The target is a HIT family protein from Pseudomonadota.

Target sequence: MNEVCLFCEYENFEVIAENDLSFAIRDKYPVTDLHTLILSKEHYETVFDLPTNELMSIFELAKLCRSEILKKDHSVKGFNFGSNSGEVAGQKIEHVHFHLIPRREGDVEPPAAVQNKEIKNNT

Starting minibinder sequence: LEDFIPMTNRLYDYDPDAKSSDGRRKLRGEFFLEIYPDGSSRAVKYEAADPKDEELLEIFELMNQ

Predicted complex (target, then binder):
């Protein structure tokens, strides 16, 4: 039997929002507070494998999550929204997911001692 | 848009301080939302795990301001 995809069994997560085709959870290792993952319920590996209706479902849920984050935290000034496709681009789990990362003034300042040499893609 | 097919959207509310027996945060309830083409949303109803939970009513009302 193939290894089980953890995100295919979304009932095992603390789901914060969902619609018919997608679900959302908080990232366990957030880049910023309220960092959210939005995933298809069906298994697809990358954004480029998604049928159009699946992509639109994810985007609809992303707008809902963005709206709720803005209501909870008025310091949020913007968002990164995207999906890494392929291991070299930082995709660690082969079930498509989108990062919705709230951004606040000053939140990208790296720690002085260990990560100041350059800014690289994370996740 | 008249061609827009609305999806049922649910937003789950968890008790920040209480956990169920499996170690996950205890679900307090859920809100059902409509999302409009401009990206705005409206909470249209809620379901509370405890029917006496008045905090969810307050949250529901705030969502609709």
């Amino acid at each position: 039997m193939n290894e089980v995809c953890l995100f295919c069994e979304y009932e095992n997560f603390e789901v914060i929002a969902e619609n018919d085709l997608s679900f959302a959870i908080r990232d366990k290792y957030p880049v910023t507070d309220l960092h959210t993952l939005i995933l298809s319920k069906e298994h697809y590996e990358t954004v480029f494998d998604l049928p159009t209706n699946e992509l639109m479902s994810i985007f609809e849920l992303a707008k809902l999550c963005r709206s709720e984050i803005l209501k909870k935290d008025h310091s949020v000034k913007g968002f990164n929204f995207g999906s890494n496709s392929g291991e070299v681009a930082g995709q660690k789990i082969e079930h498509v997911h989108f990062h919705l990362i709230p951004r606040r003034e000053g939140d990208v300042e790296p720690p002085a001692a260990v990560q100041n040499k350059e800014i690289k893609n994370n996740t | 848009l008249e061609d827009f097919i609305p999806m049922t959207n649910r937003l789950y509310d968890y008790d920040p301080d209480a956990k169920s027996s499996d170690g996950r945060r205890k679900l307090r309830g859920e809100f059902f939302l409509e999302i409009y083409p401009d990206g705005s949303s409206r909470a249209v109803k809620y379901e509370a795990a405890d029917p006496k939970d008045e905090e969810l009513l307050e949250i529901f009302e705030l969502m609709n301001q």

Every structure and binding effect described here is a computational prediction, not a measurement.

## Design 1: Y12Q and Y14F

Making Y12Q in the binder's first strand and Y14F in the following loop gave a poorer predicted binder than the starting design. One substitution removed an aromatic ring and the other a hydroxyl group. Neither binder could be placed reliably on the target, so contacts could not explain the difference.

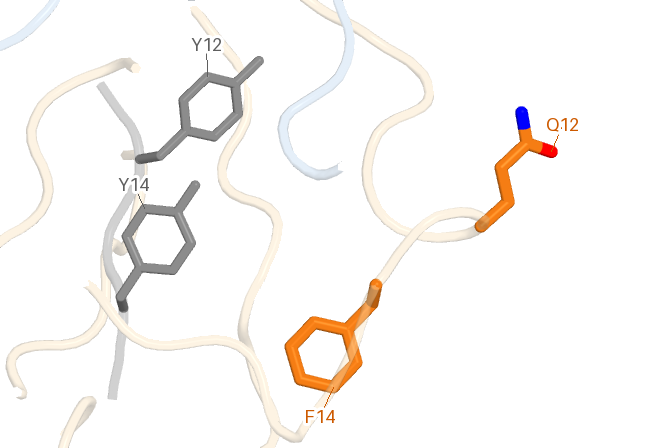
Y12Q and Y14F, with old side chains in gray and new ones in orange; target residues, blue in these close-ups, are too distant to appear here. These views use one predicted model apiece and draw its polar contacts as dashes; the text counts only contacts that most of the models share.

## Design 2: M7Q and Y12F

M7Q and Y12F, both in the binder's first strand, were disfavored by the calculation. Position 7 became more polar, while position 12 kept its ring but lost its hydroxyl. The binding mode remained uncertain, and the starting design stayed on as the incumbent, the best so far.

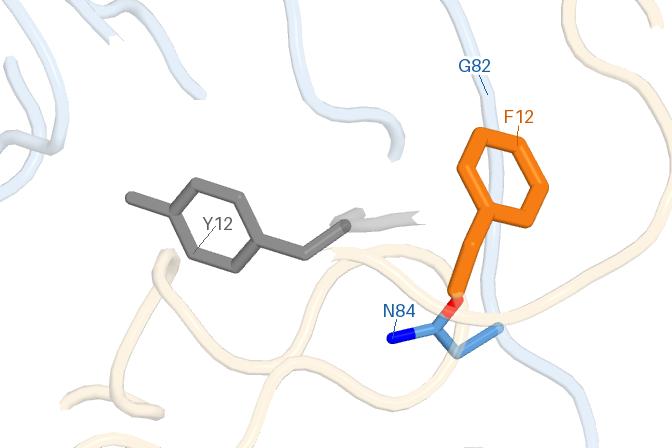
Y12F, shown with target G82 and N84.

## Design 3: M7L and I35F

Pairing M7L with I35F, in the binder's second strand, was expected to reduce affinity. Both positions stayed hydrophobic, with a branched side chain at 7 and a bulkier one at 35. Again, there was no dependable complex to interpret.

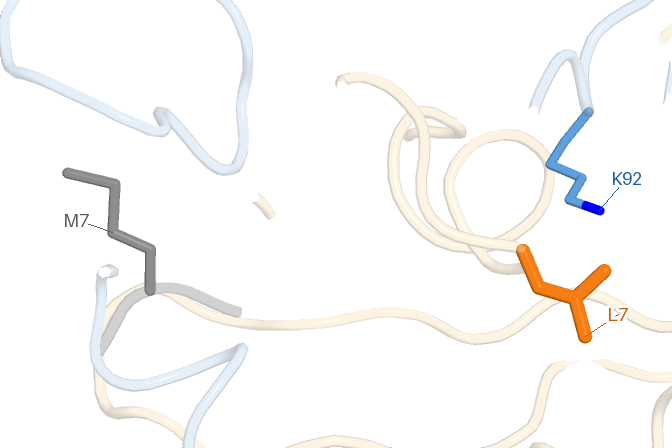
M7L, shown with target K92.

## Design 4: R10K and Y12I

With R10K and Y12I, the design was a poorer predicted binder. These first-strand substitutions kept a positive charge at 10 and exchanged the ring at 12 for a branched hydrocarbon. The model still did not settle on a site.

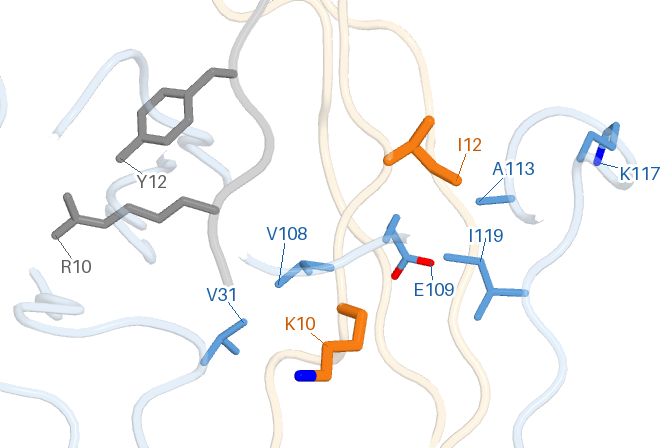
Y12I and R10K, with target residues including V31, V108, E109 and A113.

## Design 5: N9H and Y12F

The binder substitutions N9H and Y12F were disfavored. Histidine brought a larger polar group to the first strand, but without a trustworthy placement, its effect could not be traced to any contact.

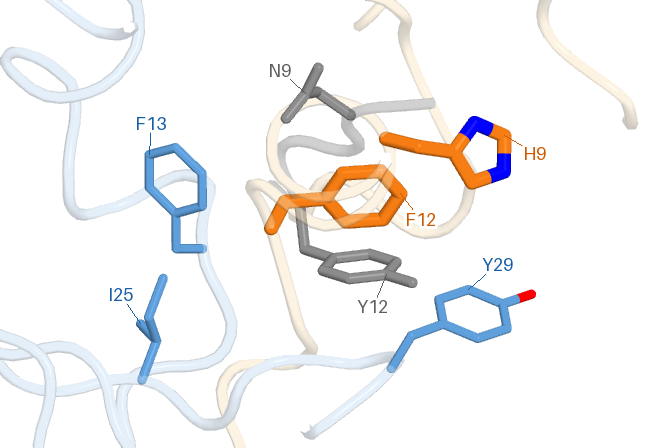
Y12F and N9H, shown with target F13, I25 and Y29.

## Design 6: M7I and R10I

M7I together with R10I was expected to reduce affinity. Isoleucine generally suits a β-strand, yet two of them, at the cost of a positive charge, did not produce a defined binding mode. The starting design remained the incumbent.

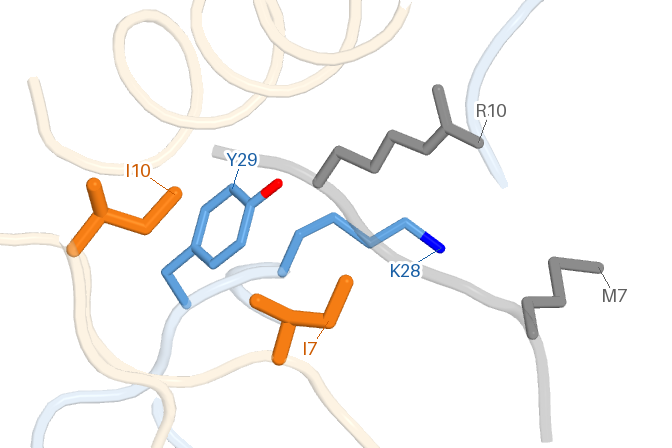
M7I and R10I, shown with target K28 and Y29.

## Design 7: K19R and M63L

Combining K19R in a binder loop with M63L in its helix was expected to enhance affinity greatly. The binder now adopted a well-defined position. Its R19 formed a salt bridge with target E14, and its L63 rested against K63 and L64 on a target helix.

Arginine spreads its charge over a broad group that pairs well with a carboxylate. Leucine is less flexible than methionine and may have fitted better against the target's leucine and the hydrocarbon stem of its lysine. The contribution of each could not be separated, and both were carried forward in the new incumbent.

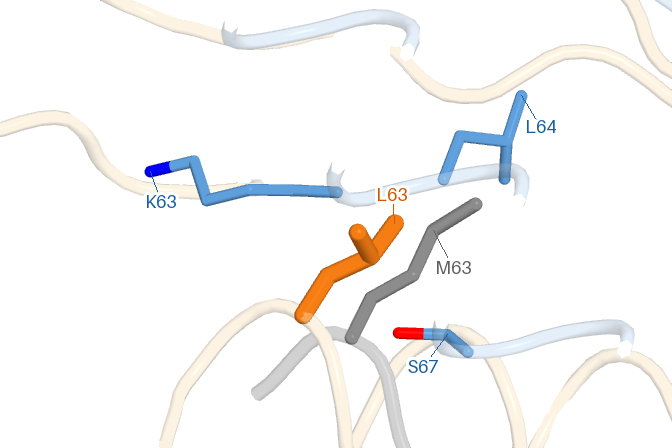
M63L, shown with target K63, L64 and S67.

## Design 8: N9L and Y14D

Adding N9L and Y14D to the incumbent produced a much poorer predicted binder. Binder N9 had hydrogen-bonded to target N19 and the backbone of target E60, while also touching target L64. Leucine is similar in size, but its side chain can make neither bond. Binder Y14 had only grazed target K72, so N9L was the likelier reason that the binding mode became uncertain.

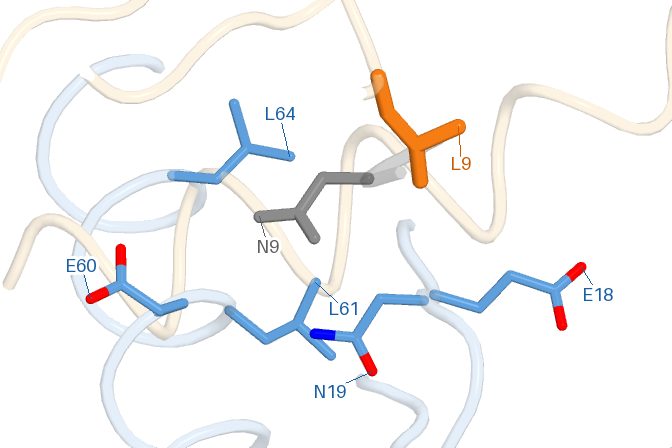
N9L, shown with target E18, N19, E60, L61 and L64.

## Design 9: N9L and E55D

The calculation strongly disfavored N9L paired with E55D. Binder E55, in the helix, had lain against target K71, and aspartate offered the same charge with less reach. That shortening came on top of losing the N9 hydrogen bonds, and the complex was no longer well defined.

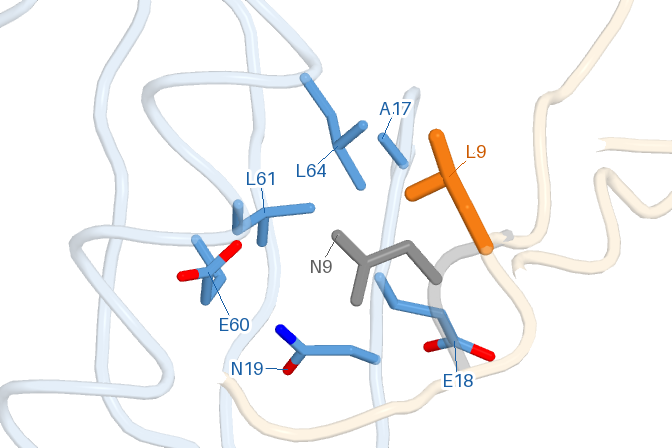
N9L, shown with target residues including N19, E60 and L64.

## Design 10: Y12L and F31Y

Y12L and F31Y were expected to reduce affinity sharply. Binder Y12 had stretched along target residues V15 to E18, making a backbone hydrogen bond with I16 and another hydrogen bond with E18. Leucine lacks both its flat ring and its hydroxyl. Binder F31, in the second strand, had touched target L64, a greasy neighbor unlikely to welcome an added hydroxyl. Either change could have cost the binder its clear placement.

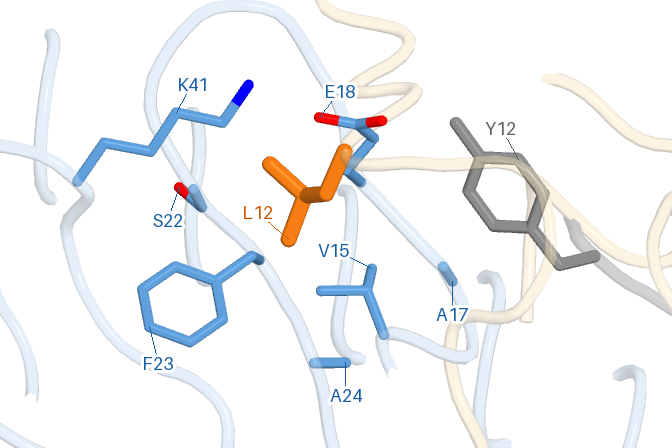
Y12L, shown with target residues including V15, A17 and E18.

## Design 11: I5S and L63Q

I5S with L63Q made a far poorer predicted binder. Neither isoleucine nor serine at binder position 5 touched the target consistently. At position 63, however, glutamine failed to keep leucine's contacts with target K63 and L64, suggesting that this patch preferred a nonpolar partner.

The binder shifted, bringing its R10, L11 and Y14 against target E18, L64 and E14, respectively. These gains apparently did not repay the loss of binder N9's bond to the target E60 backbone, R19's salt bridge with target E14 and F31's contact with target L64.

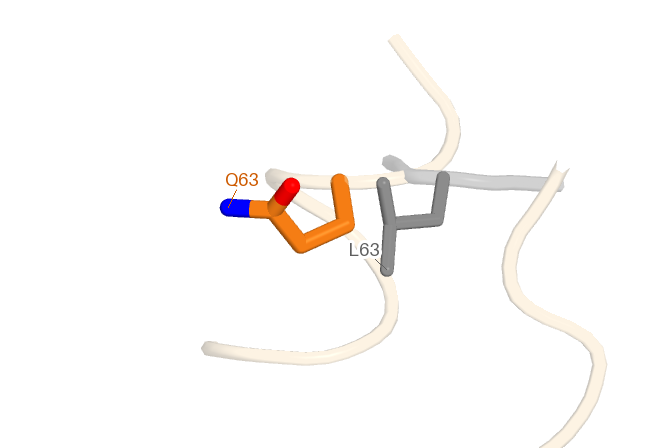
L63Q, with no target residue near enough to be drawn.

## Design 12: N9L and I35V

The pair N9L and I35V was heavily disfavored. Binder I35 had contacted target M56 and E60, and valine trimmed it by one carbon. As in the earlier designs with leucine at position 9, the binder could not be reliably positioned, which cast further suspicion on the shared substitution.

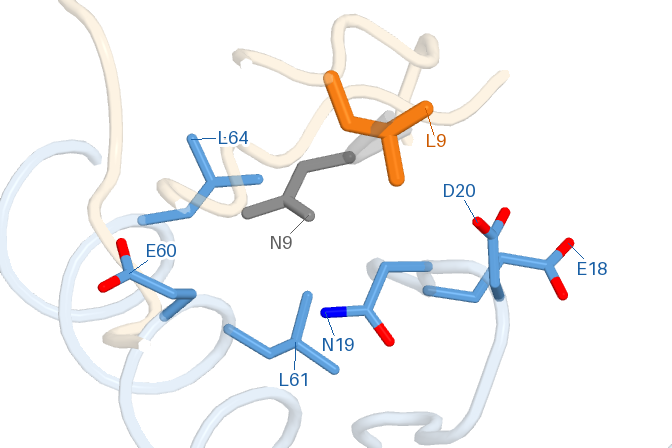
N9L, shown with target residues including N19, D20, E60 and L64.

## Design 13: R10Y and R25D

R10Y and R25D were expected to cause a large drop in affinity. Binder R10 had paired with target E18 through the backbone, a bond that tyrosine could in principle retain. Binder R25, in a loop, had brushed target E14, V15 and I16. Removing two positive charges and adding a negative one near this acidic stretch may explain why the binding mode was lost.

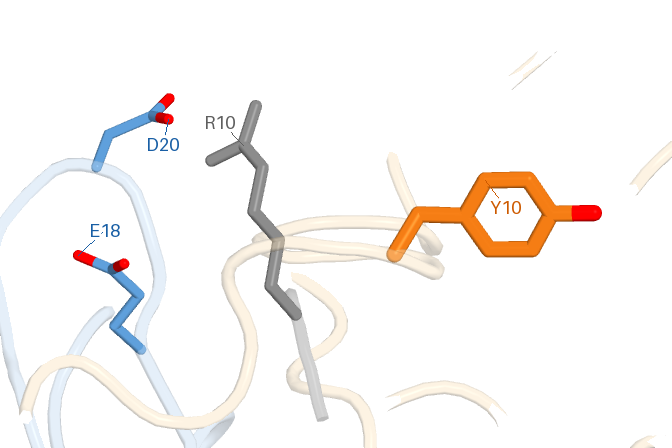
R10Y, shown with target E18 and D20.

## Design 14: T8V and L63M

T8V, combined with the reversion L63M, gave a much poorer predicted binder. Binder T8 had made only glancing contact with target E18, N19 and D20, polar neighbors to which valine could offer no hydroxyl. Methionine replaced the leucine that had met target K63 and L64. The placement became uncertain even with binder R19 retained, consistent with a role for leucine at 63, although T8V may have contributed.

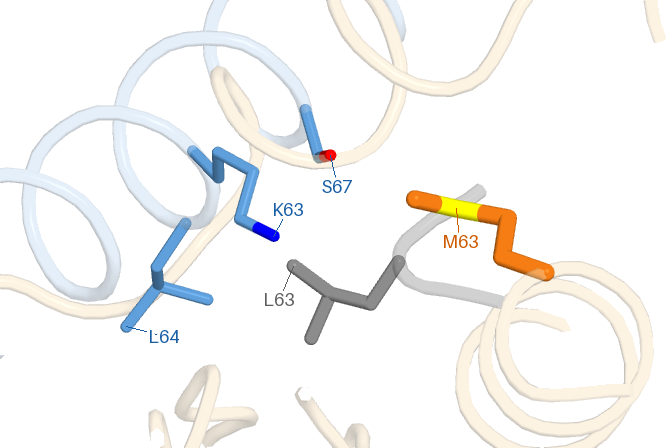
L63M, shown with target K63, L64 and S67.

## Design 15: N9L and E58D

Introducing N9L and E58D was strongly disfavored. Binder E58 had reached from the helix to form a salt bridge with target K71, which the shorter aspartate might struggle to maintain. With the N9 amide also gone, no reliable complex emerged. Design 7 remained the incumbent.

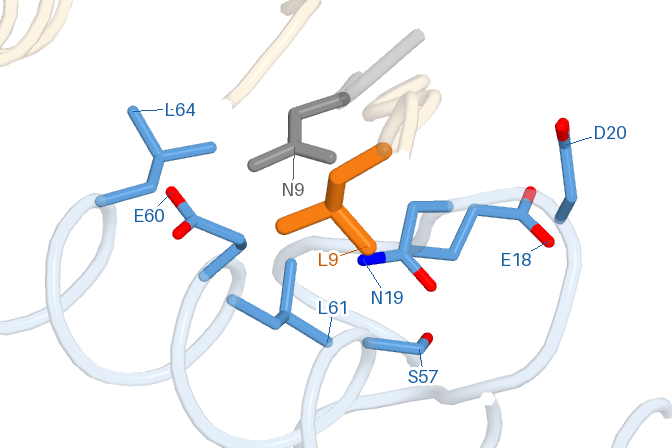
N9L, shown with target residues including N19, S57, E60 and L64.

## Design 16: Y14D and I35V

Y14D together with I35V was expected to enhance affinity. Where binder Y14 had just skimmed target K72, D14 formed salt bridges with both K72 and target R26. These plausibly outweighed its proximity to the negatively charged target E68. Binder V35 kept the contact with target M56 but lost that with E60, and binder R25 settled against target I16.

The salt bridges were the most evident gain, though neither substitution was tested alone. Each had been disfavored alongside N9L, so their success together pointed to N9L as the earlier problem. Both were carried forward in the new incumbent.

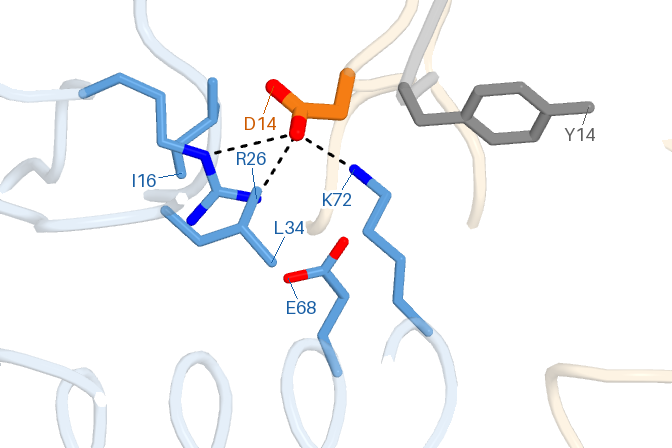
Y14D, shown with target I16, R26, L34, E68 and K72.

## Design 17: Y12R and R25I

With Y12R and R25I, the design was a far poorer predicted binder than the incumbent. Binder R25 had formed a salt bridge with target E14, which isoleucine cannot do. Arginine at binder position 12 might have complemented target E18, but it lacked the ring that had lain against target V15 and I16. The binder's position was no longer clear.

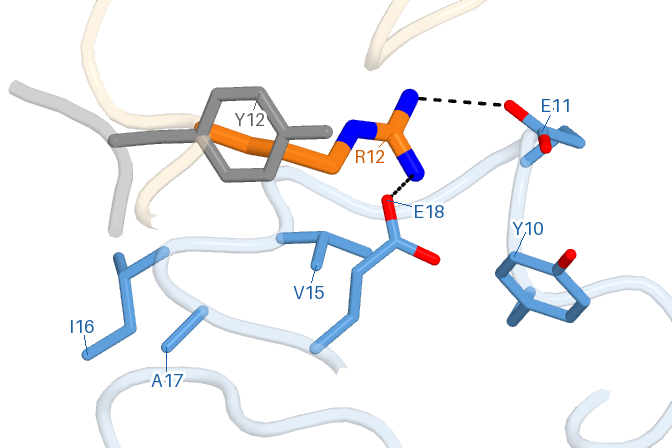
Y12R, shown with target residues including V15, I16, A17 and E18.

## Design 18: Y12V and R25N

The calculation strongly disfavored Y12V with R25N. Valine was probably too small to cover the target surface under binder Y12 and had no side-chain group to bond with target E18. Neutral asparagine could not replace binder R25's salt bridge with target E14. The binding mode again became uncertain, and either substitution could have been responsible.

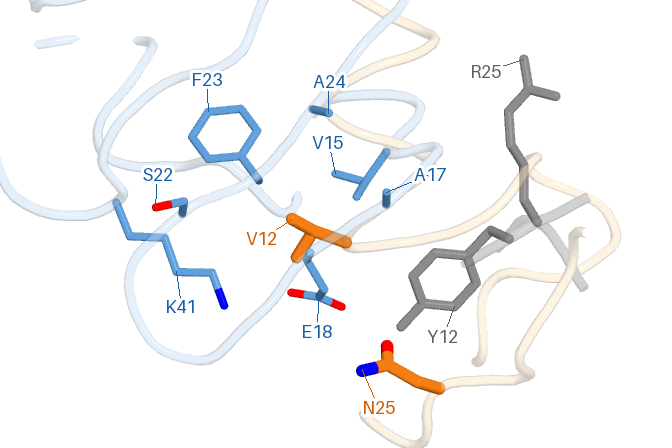
Y12V and R25N, with target residues including V15, A17 and E18.

## What the predictions favor

Design 16 was the best overall. It carried Y14D, K19R, I35V and M63L, had a confidently modelled interface, and was a far better predicted binder than the start.

Final sequence: LEDFIPMTNRLYDDDPDARSSDGRRKLRGEFFLEVYPDGSSRAVKYEAADPKDEELLEIFELLNQ

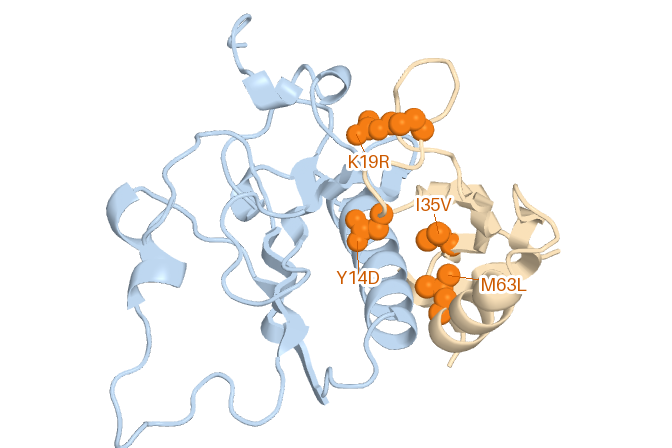
The final complex, with the target in pale blue, the binder in pale orange and side chains that differ from the start as orange spheres.

The predictions favor a binder that pairs its first strand with the target's, using the backbone at binder positions 10 and 12 to bond with target E18 and I16. They favor tyrosine at 12, for its ring and hydroxyl, and asparagine at 9, for its hydrogen bonds to target N19 and the E60 backbone.

Along the target helix, they favor nonpolar side chains. Binder F31 and L63 met target L64, V35 met target M56, and I59 and L62 lay against target S67 and K71. Complementary charges surrounded these contacts, with binder R19 and R25 facing target E14, D14 facing target R26 and K72, and E58 facing target K71.

Because substitutions came in pairs, the cautions for individual positions are inferences. The calculations argue most clearly against leucine at binder position 9, and also against replacing Y12, removing the positive charge at 25, or exchanging L63 for glutamine or methionine.